Student: The target is a bacterial cupin, possibly a single domain of a larger protein. Its sequence is: MTIKDPREVRRIIAAGDKQGNAVIYEDKLATDVRTDPARPGFAFTRFWVTEETPAPIRGVSDTLHLSNTLQPPIGGSVGSFVTIPPDDWYMHGLTDEKVSDYFLDMGAPEASRLGEGAPHPYMQQTRSLDYVLVLSGQVTMVLDMEEVHLGTGDTVVNLGGSHAWSNRSSEPCELFLSTHDGSSN

The starting minibinder is: MTDEEIIREMKERFLEFIKDAETLEEIDEGYDRFLEELKASVLHPDDPDAPFGPYFRDLPDPREVHKEIFRHLSRAYMQERLALFARLAREAR

Computed backbone of the complex, before any changes:
């Protein structure tokens, strides 16, 4: 069994210049990569954050100075690439304190649904609409009363549901995730 | 039976259902089958093919009991899977 580092992610920013021509403003490896010491191989790579809808599209001002990770800004969104390592790589040594530290380090302690009896220690919930695409590998989406097995190409629409990603395979799973501020109703 | 007794019974039945699993695949498949039978029993408690239907037939809030059962089963499954993984790793050395 070999634990591999998370895949590096290329981020390209394309936009209109002052004359209205589409150009490449940036083409480099994504720099906002969050890891979890309790889960070797986990990575949350954040691409972009918006603070309003409709999203601003004029001019290029990188948004990674904003603190949002799991919970998008009010009226906004977060785009990310997430690598979920096999549960077998980390469950042996996992403690509640390590899980709580992850959510604190993400700046989102309120997203944790870690508590007595959580179906998975990484259960989380945000007030958001989430689009999820499995880019590679396999993962199980654990909900409050059931779970669903997902493979490459499968798509999830999550309407603010509490969930966790449990990888019961032997290889990392890679997800595209787009989260959008949800209504409180 | 009380809700707590049903929850305990379902956990005991699950653990018995998987106790002889010798591979991770067997425990995973056993868990999937048990969850499927549980869900069918909650949704269709009068179906003769739903083995746990009688536990849910007369409950005032069968979905809340289902939620609590799932919480306990998921933790038990993860604990048993981890134990099997560790044993298989030792035997391969």
């Amino acid at each position: 069994m070999t634990i591999k580092d998370p895949r590096e992610v290329r981020r390209i920013i394309a936009a209109g210049d002052k004359q209205g021509n589409a150009v490449i403003y940036e083409d480099k490896l994504a720099t906002d990569v969050r890891t979890d010491p309790a889960r070797p191989g986990f990575a949350f790579t954040r691409f972009w954050v918006t603070e309003e809808t409709p999203a601003p599209i004029r001019g290029v001002s990188d948004t990674l100075h904003l603190s949002n990770t799991l919970q998008p800004p009010i009226g906004g969104s977060v785009g990310s690439f997430v690598t979920i390592p096999p549960d077998d790589w980390y469950m042996h040594g996992l403690t509640d304190e390590k899980v709580s530290d992850y959510f604190l380090d993400m700046g989102a302690p309120e997203a944790s649904r870690l508590g007595e009896g959580a179906p998975h220690p990484y259960m989380q919930q945000t007030r958001s609409l989430d689009y999820v695409l499995v880019l590679s590998g396999q993962v199980t989406m654990v909900l409050d009363m059931e779970e669903v097995h997902l493979g490459t190409g499968d798509t999830v629409v999550n309407l603010g549901g509490s969930h966790a990603w449990s990888n019961r395979s032997s290889e990392p799973c890679e997800l595209f995730l787009s989260t959008h501020d949800g209504s409180s109703n | 039976m009380t809700d707590e007794e049903i929850i305990r019974e379902m956990k005991e039945r699950f653990l018995e259902f998987i106790k002889d699993a010798e591979t991770l695949e067997e425990i995973d498949e056993g868990y999937d089958r048990f969850l499927e039978e549980l869900k069918a029993s909650v949704l269709h408690p009068d179906d003769p093919d739903a083995p746990f239907g009688p536990y849910f037939r007369d409950l005032p809030d069968p979905r809340e009991v289902h939620k609590e059962i799932f919480r306990h089963l998921s933790r038990a499954y993860m604990q048993e899977r981890l134990a099997l993984f560790a044993r298989l790793a030792r035997e391969a050395r």

Where does it sit?

Tutor: Its second and fourth helices cover a site made of a helical patch from target Asp87 to His92, a loop around Pro119, a strand-and-loop stretch from Val142 to His149, and Arg168. Nothing here has been made or tested, so all structures and binding effects are predictions.

Student: If a mutant with Y31K, R71K and M78L were built, would it beat the starting design?

Tutor: Most likely, yes, by the predictions, and it becomes the incumbent. On the second helix, Tyr31 only grazes the target, whereas Lys31 forms a salt bridge with target Glu147, though near the positive Arg168. On the fourth, Lys71 keeps arginine's hydrogen bond to the target's Glu116 backbone but not to Gly117. Leu78 makes lighter contact than methionine with target Met91, His120 and Pro121. The salt bridge may explain the gain, but no mutation is isolated.

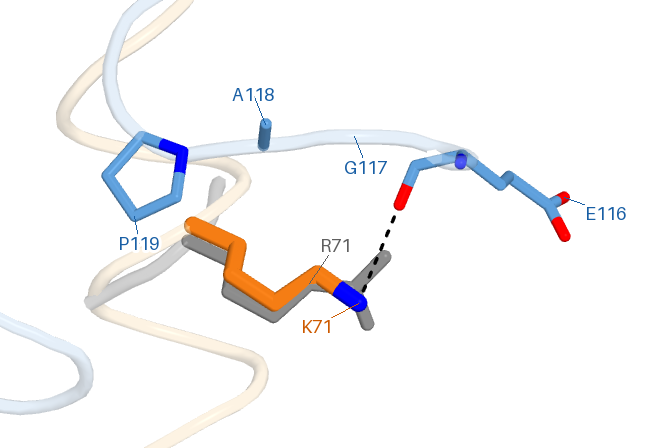
R71K beside target Glu116, Gly117 and Pro119, with the old side chain gray, the new one orange and target residues blue. Dashes in these pictures mark polar contacts in a single prediction; some don't hold up in repeat predictions, and the text doesn't count them.

Student: Should L35D with R75L and Y77V count as a gain of binding?

Tutor: No, it is predicted to lose a great deal. Leu35 rests against target Glu147, so aspartate there puts two negative charges together. Leu75 touches target Pro119 but cannot make arginine's hydrogen bond to the Ala118 backbone. Val77 loses tyrosine's hydrogen bond and packing with target Arg168. Any of these could contribute.

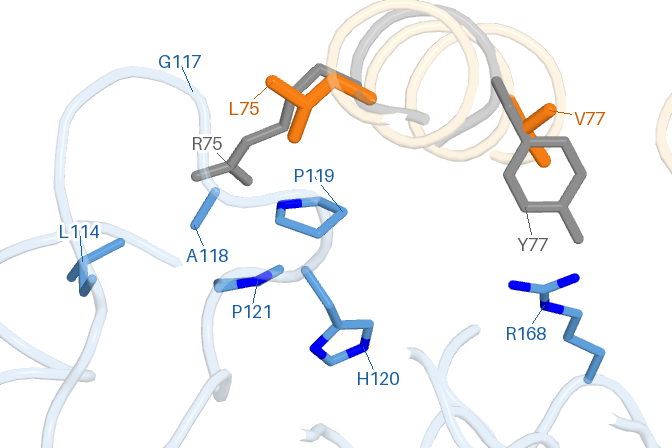
R75L and Y77V with target Ala118, Pro119, Pro121 and Arg168.

Student: What is the verdict on K67T, R75M and R81K together: tighter, looser or the same?

Tutor: Far looser, as modelled. In the incumbent, Lys67 lies against target Asp144 and Met145, Arg75 holds the Ala118 backbone, and Arg81 engages Asp88 and Arg168. The mutant has no reliable predicted placement, so its contacts cannot explain the loss.

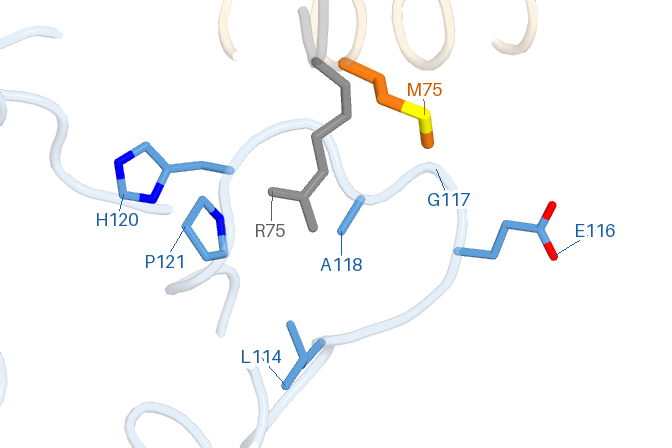
R75M near target Gly117, Ala118 and Pro121.

Student: What affinity change is expected for R81K alone?

Tutor: A decrease. Arg81 forms a salt bridge with target Asp88, packs against Arg168 and hydrogen-bonds to its backbone. Lysine hardly reaches either residue. Since the charge is unchanged, I infer that arginine's length and its broad guanidinium group are what let it serve both partners.

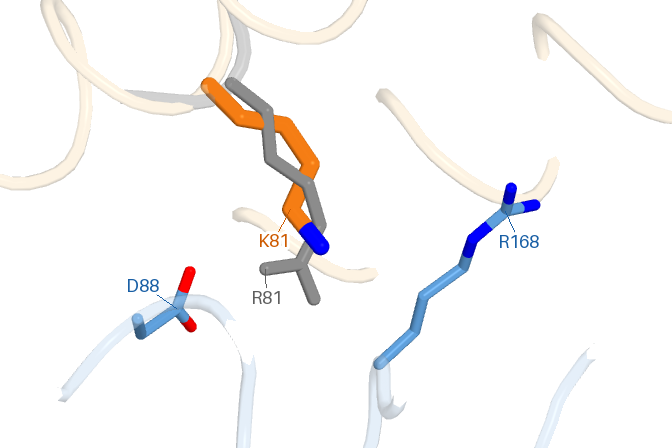
R81K with target Asp88 and Arg168.

Student: Does combining K71D, Y77Q and F85L reduce binding?

Tutor: Yes, a reduction is predicted. Asp71 still touches target Gly117 but gives up Pro119 and the hydrogen bond to the Glu116 backbone. Gln77 only brushes target Arg168, which tyrosine holds. Leu85 meets target Asp88 as phenylalanine does, so the contacts cast more suspicion on the other two.

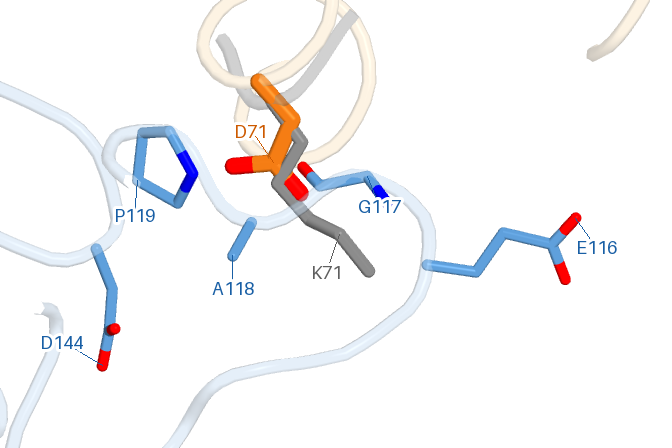
K71D beside target Glu116, Gly117 and Pro119.

Student: Can I order K71R without worrying about losing binding?

Tutor: Yes, predicted binding holds steady, and the incumbent keeps its lysine. Both long, positive side chains lie against target Gly117 and Pro119 and hydrogen-bond to the Glu116 backbone. Because this restores the original residue, the earlier gain probably comes from Y31K, M78L or both.

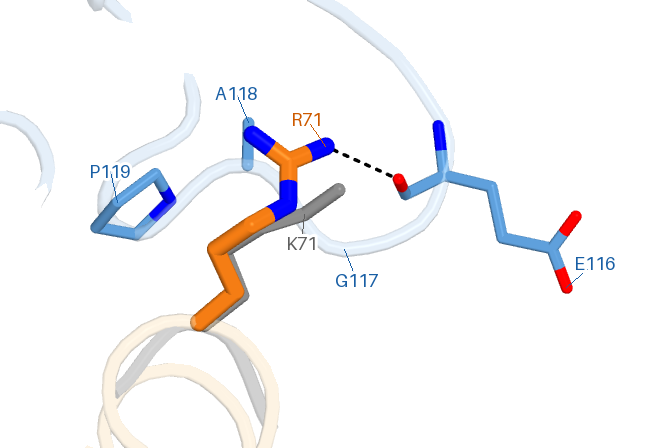
K71R beside target Glu116, Gly117 and Pro119.

Student: Would a mutant with K31L, K71S and S74F outdo the incumbent?

Tutor: Probably not; it is predicted to fall far short. Leu31 forfeits the salt bridge with target Glu147. Ser71 hydrogen-bonds to the target backbone at Gly117 instead of Glu116. Phe74 extends serine's contact with target Pro119 to Val142 and Ser166, yet binder Phe70 loses Glu147 and Arg75 loses its packing on Ala118. The ring may crowd the interface, though the other mutations could also be responsible.

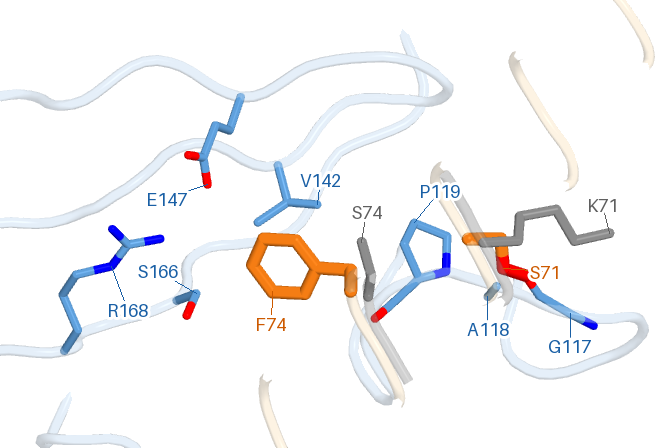
K71S and S74F among target Gly117, Pro119, Val142 and Ser166.

Student: Is L24V with K67R and F85Y a gain-of-binding mutant?

Tutor: No, it is computed to be neutral, so the incumbent stays. Leu24, on the second helix, has only a glancing contact with target Asp88 for valine to lose. Arg67 keeps target Met145 while dropping Asp144, and Tyr85 meets Asp88 as phenylalanine does. These conservative swaps seem tolerated, at least together.

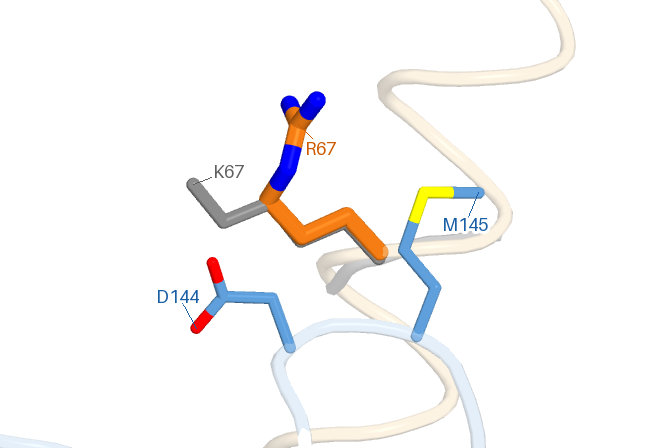
K67R with target Asp144 and Met145.

Student: How about H66R: tighter, looser or the same?

Tutor: The same, by prediction, and it is not kept. Histidine and arginine both lie against target Met145, and the added charge finds no salt bridge. Binder Arg63 loses its own contact with that methionine, at no apparent cost.

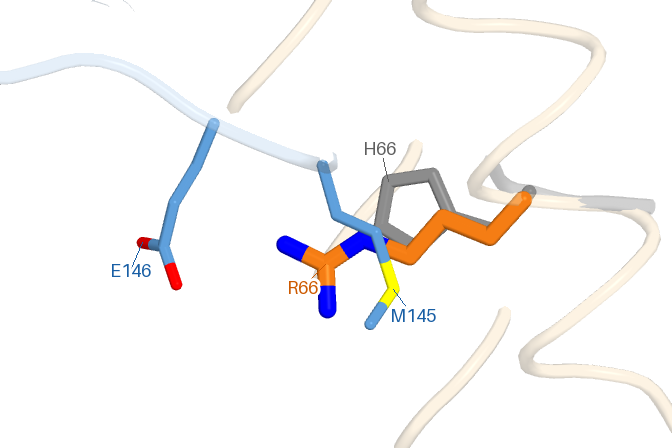
H66R near target Met145 and Glu146.

Student: What should I expect for the affinity of S74L?

Tutor: A predicted drop. Leucine keeps serine's contact with target Pro119 and adds Val142. But binder Leu35 and Phe70 lose target Glu147, and Tyr77 loses its hydrogen bond to Arg168. Extra bulk here seems to disturb the neighbors' fit, as the phenylalanine mutant also suggests.

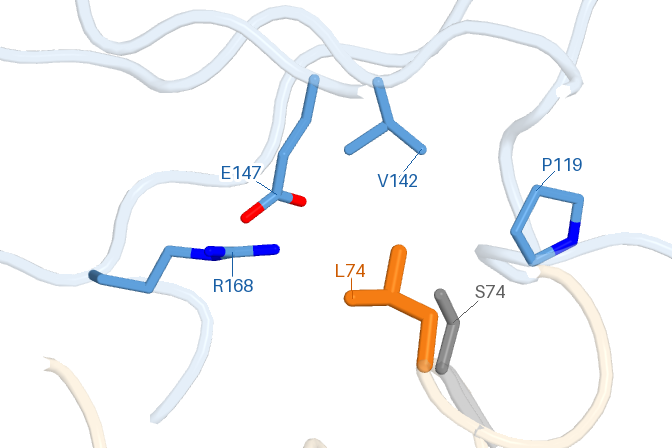
S74L among target Pro119, Val142, Glu147 and Arg168.

Student: Do K67R, S74A and R75K together weaken binding?

Tutor: Yes, sharply, in the prediction. Arg67 retains target Met145, and Ala74 still touches Pro119. Lys75 has no lasting target contact, where arginine hydrogen-bonds to the Ala118 backbone and packs against Ala118 and Pro121. K67R already appears in a neutral mutant, so R75K is the likeliest cause, although S74A cannot be cleared.

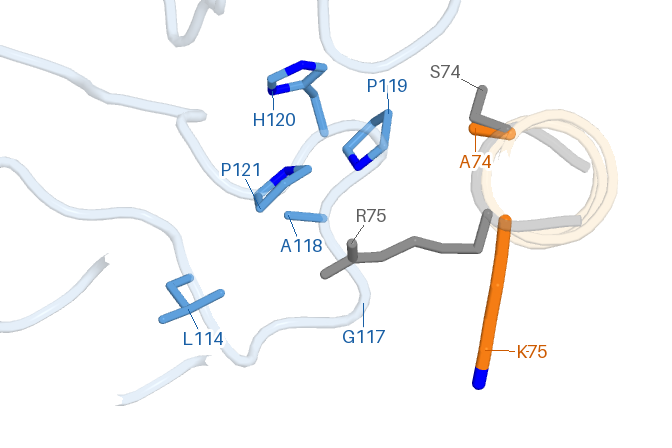
R75K and S74A along target Ala118, Pro119 and Pro121.

Student: Could I order R63L without fear of losing binding?

Tutor: Yes, binding is expected to hold, with no gain to displace the incumbent. Arg63 rests on target Met145, and leucine only skims it. Binder His66, Lys67 and Phe70 also cover that methionine, which may make this contact dispensable.

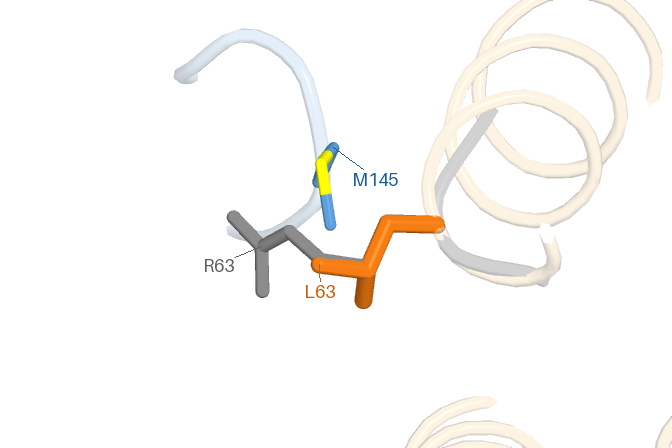
R63L with target Met145.

Student: Supposing D28N, K31E and F85I were built together, would that beat the incumbent?

Tutor: Probably not; predicted binding is weaker. Asn28 loses aspartate's faint contact with target Arg168, and Ile85 still meets Asp88. Glu31 gains a salt bridge with target Arg168 but now faces Glu147 with like charge, and binder Tyr77 loses its hydrogen bond to Arg168. This suggests that Glu147 is the better partner for position 31, though the charge reversal is not isolated.

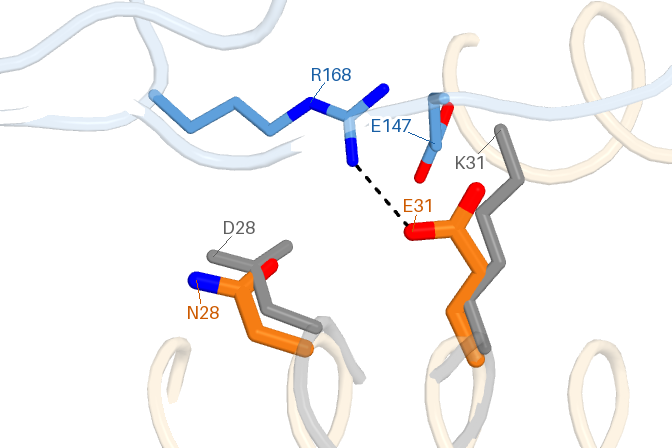
K31E and D28N with target Glu147 and Arg168.

Student: Does K67W with K71T and R81K qualify as a gain of binding?

Tutor: No, the modelled loss is large. It replaces the lysine lying on target Asp144 and Met145, the lysine holding the Glu116 backbone, and the arginine paired with Asp88. The mutant cannot be placed with confidence, so its new contacts are unknown. R81K is unfavorable alone, and the others may add to that.

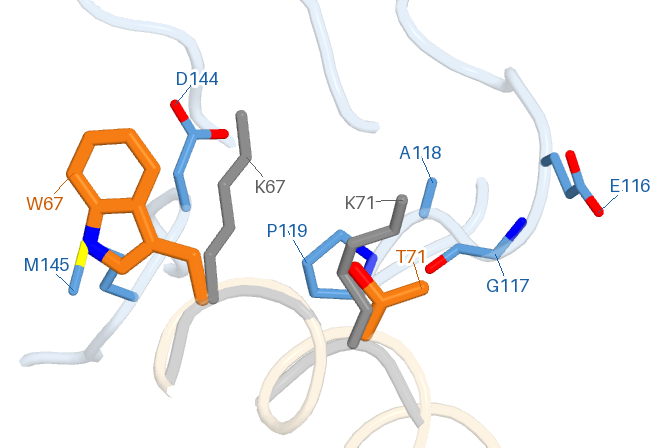
K67W and K71T, with the mutant laid onto the incumbent's pose, near target Glu116, Pro119, Asp144 and Met145.

Student: And your verdict on K67F, S74T and R81K?

Tutor: Much looser, as computed, again without a trustworthy binding position. An aromatic ring replaces the flexible lysine by target Met145, and a branched side chain replaces serine against Pro119. Every mutant that fails to settle pairs R81K with a change at position 67, but that does not apportion the blame.

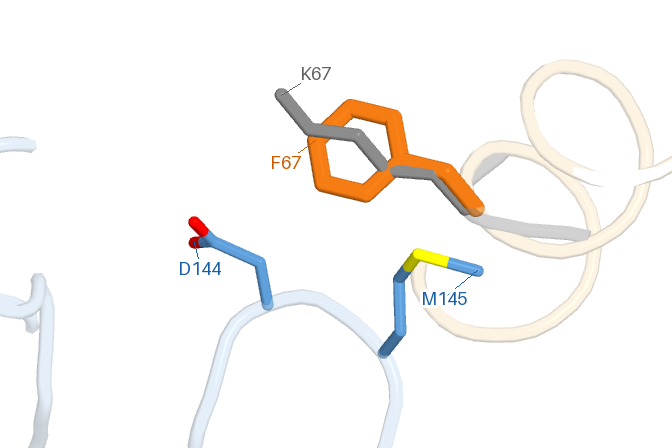
K67F near target Asp144 and Met145.

Student: What is the expected affinity change for L82T?

Tutor: An increase, and this mutant becomes the incumbent. Leucine and threonine both sit against target Met91 and His92, so the contacts do not explain the gain. A smaller, more polar side chain may suit this spot late in the fourth helix, but that is conjecture.

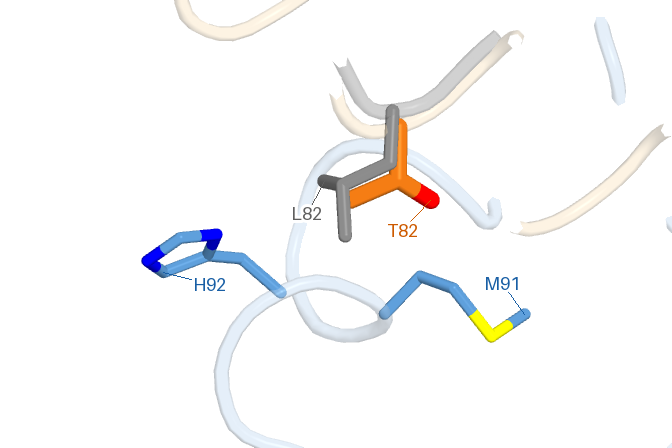
L82T against target Met91 and His92.

Student: Does R81E reduce binding?

Tutor: Yes, a large reduction is predicted. Glutamate loses the salt bridge with target Asp88 and the hold on Arg168, and brings negative charge close to Asp87. Binder Thr82 also loses target Met91. Lysine at 81 seems to fit poorly, and glutamate probably adds repulsion.

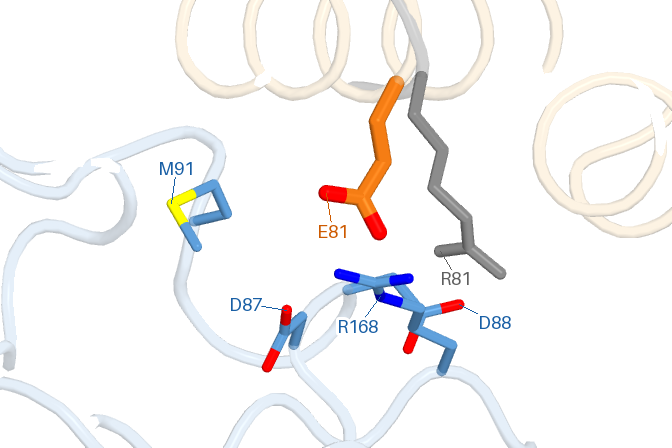
R81E among target Asp87, Asp88, Met91 and Arg168.

Student: Which design comes out best overall?

Tutor: The one carrying Y31K, R71K, M78L and L82T, which is predicted to bind better than the start, with a confidently modelled interface. Its sequence is: MTDEEIIREMKERFLEFIKDAETLEEIDEGKDRFLEELKASVLHPDDPDAPFGPYFRDLPDPREVHKEIFKHLSRAYLQERTALFARLAREAR

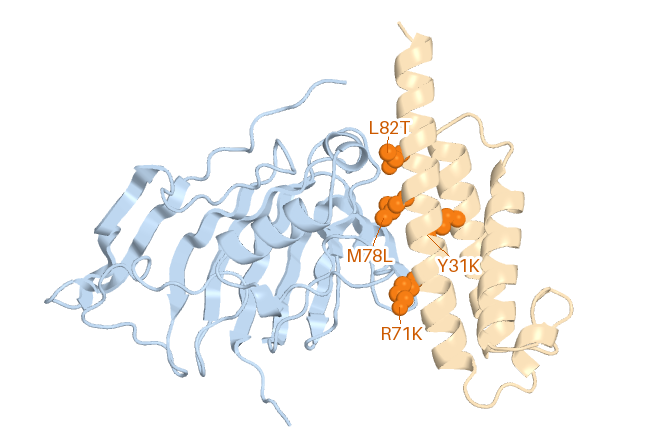
The whole final complex, with the target pale blue, the binder pale orange and side chains that differ from the start as orange spheres.

Student: So what does this target want from a binder?

Tutor: The predictions most clearly favor arginine at binder position 81, spanning target Asp88 and Arg168, a small serine at 74 against Pro119, and threonine over leucine at 82. Position 71 takes lysine or arginine along the target's loop backbone. On weaker evidence from combined mutations, they favor Arg75 at the Ala118 backbone, Tyr77 against Arg168 and Lys31 opposite Glu147.

Binder Phe70 packs broadly against target Pro119 and the stretch from Val142 to Glu147, while Lys39 pairs with Glu146 and Asp32 hydrogen-bonds to His149, though none of these is varied. Positions 63 and 66 accept the replacements tried.

The predictions argue against bulk at 74, against replacing Arg81 or probably Arg75 even with lysine, and against acidic side chains facing the target's own acids, at 81 and probably at 31 and 35.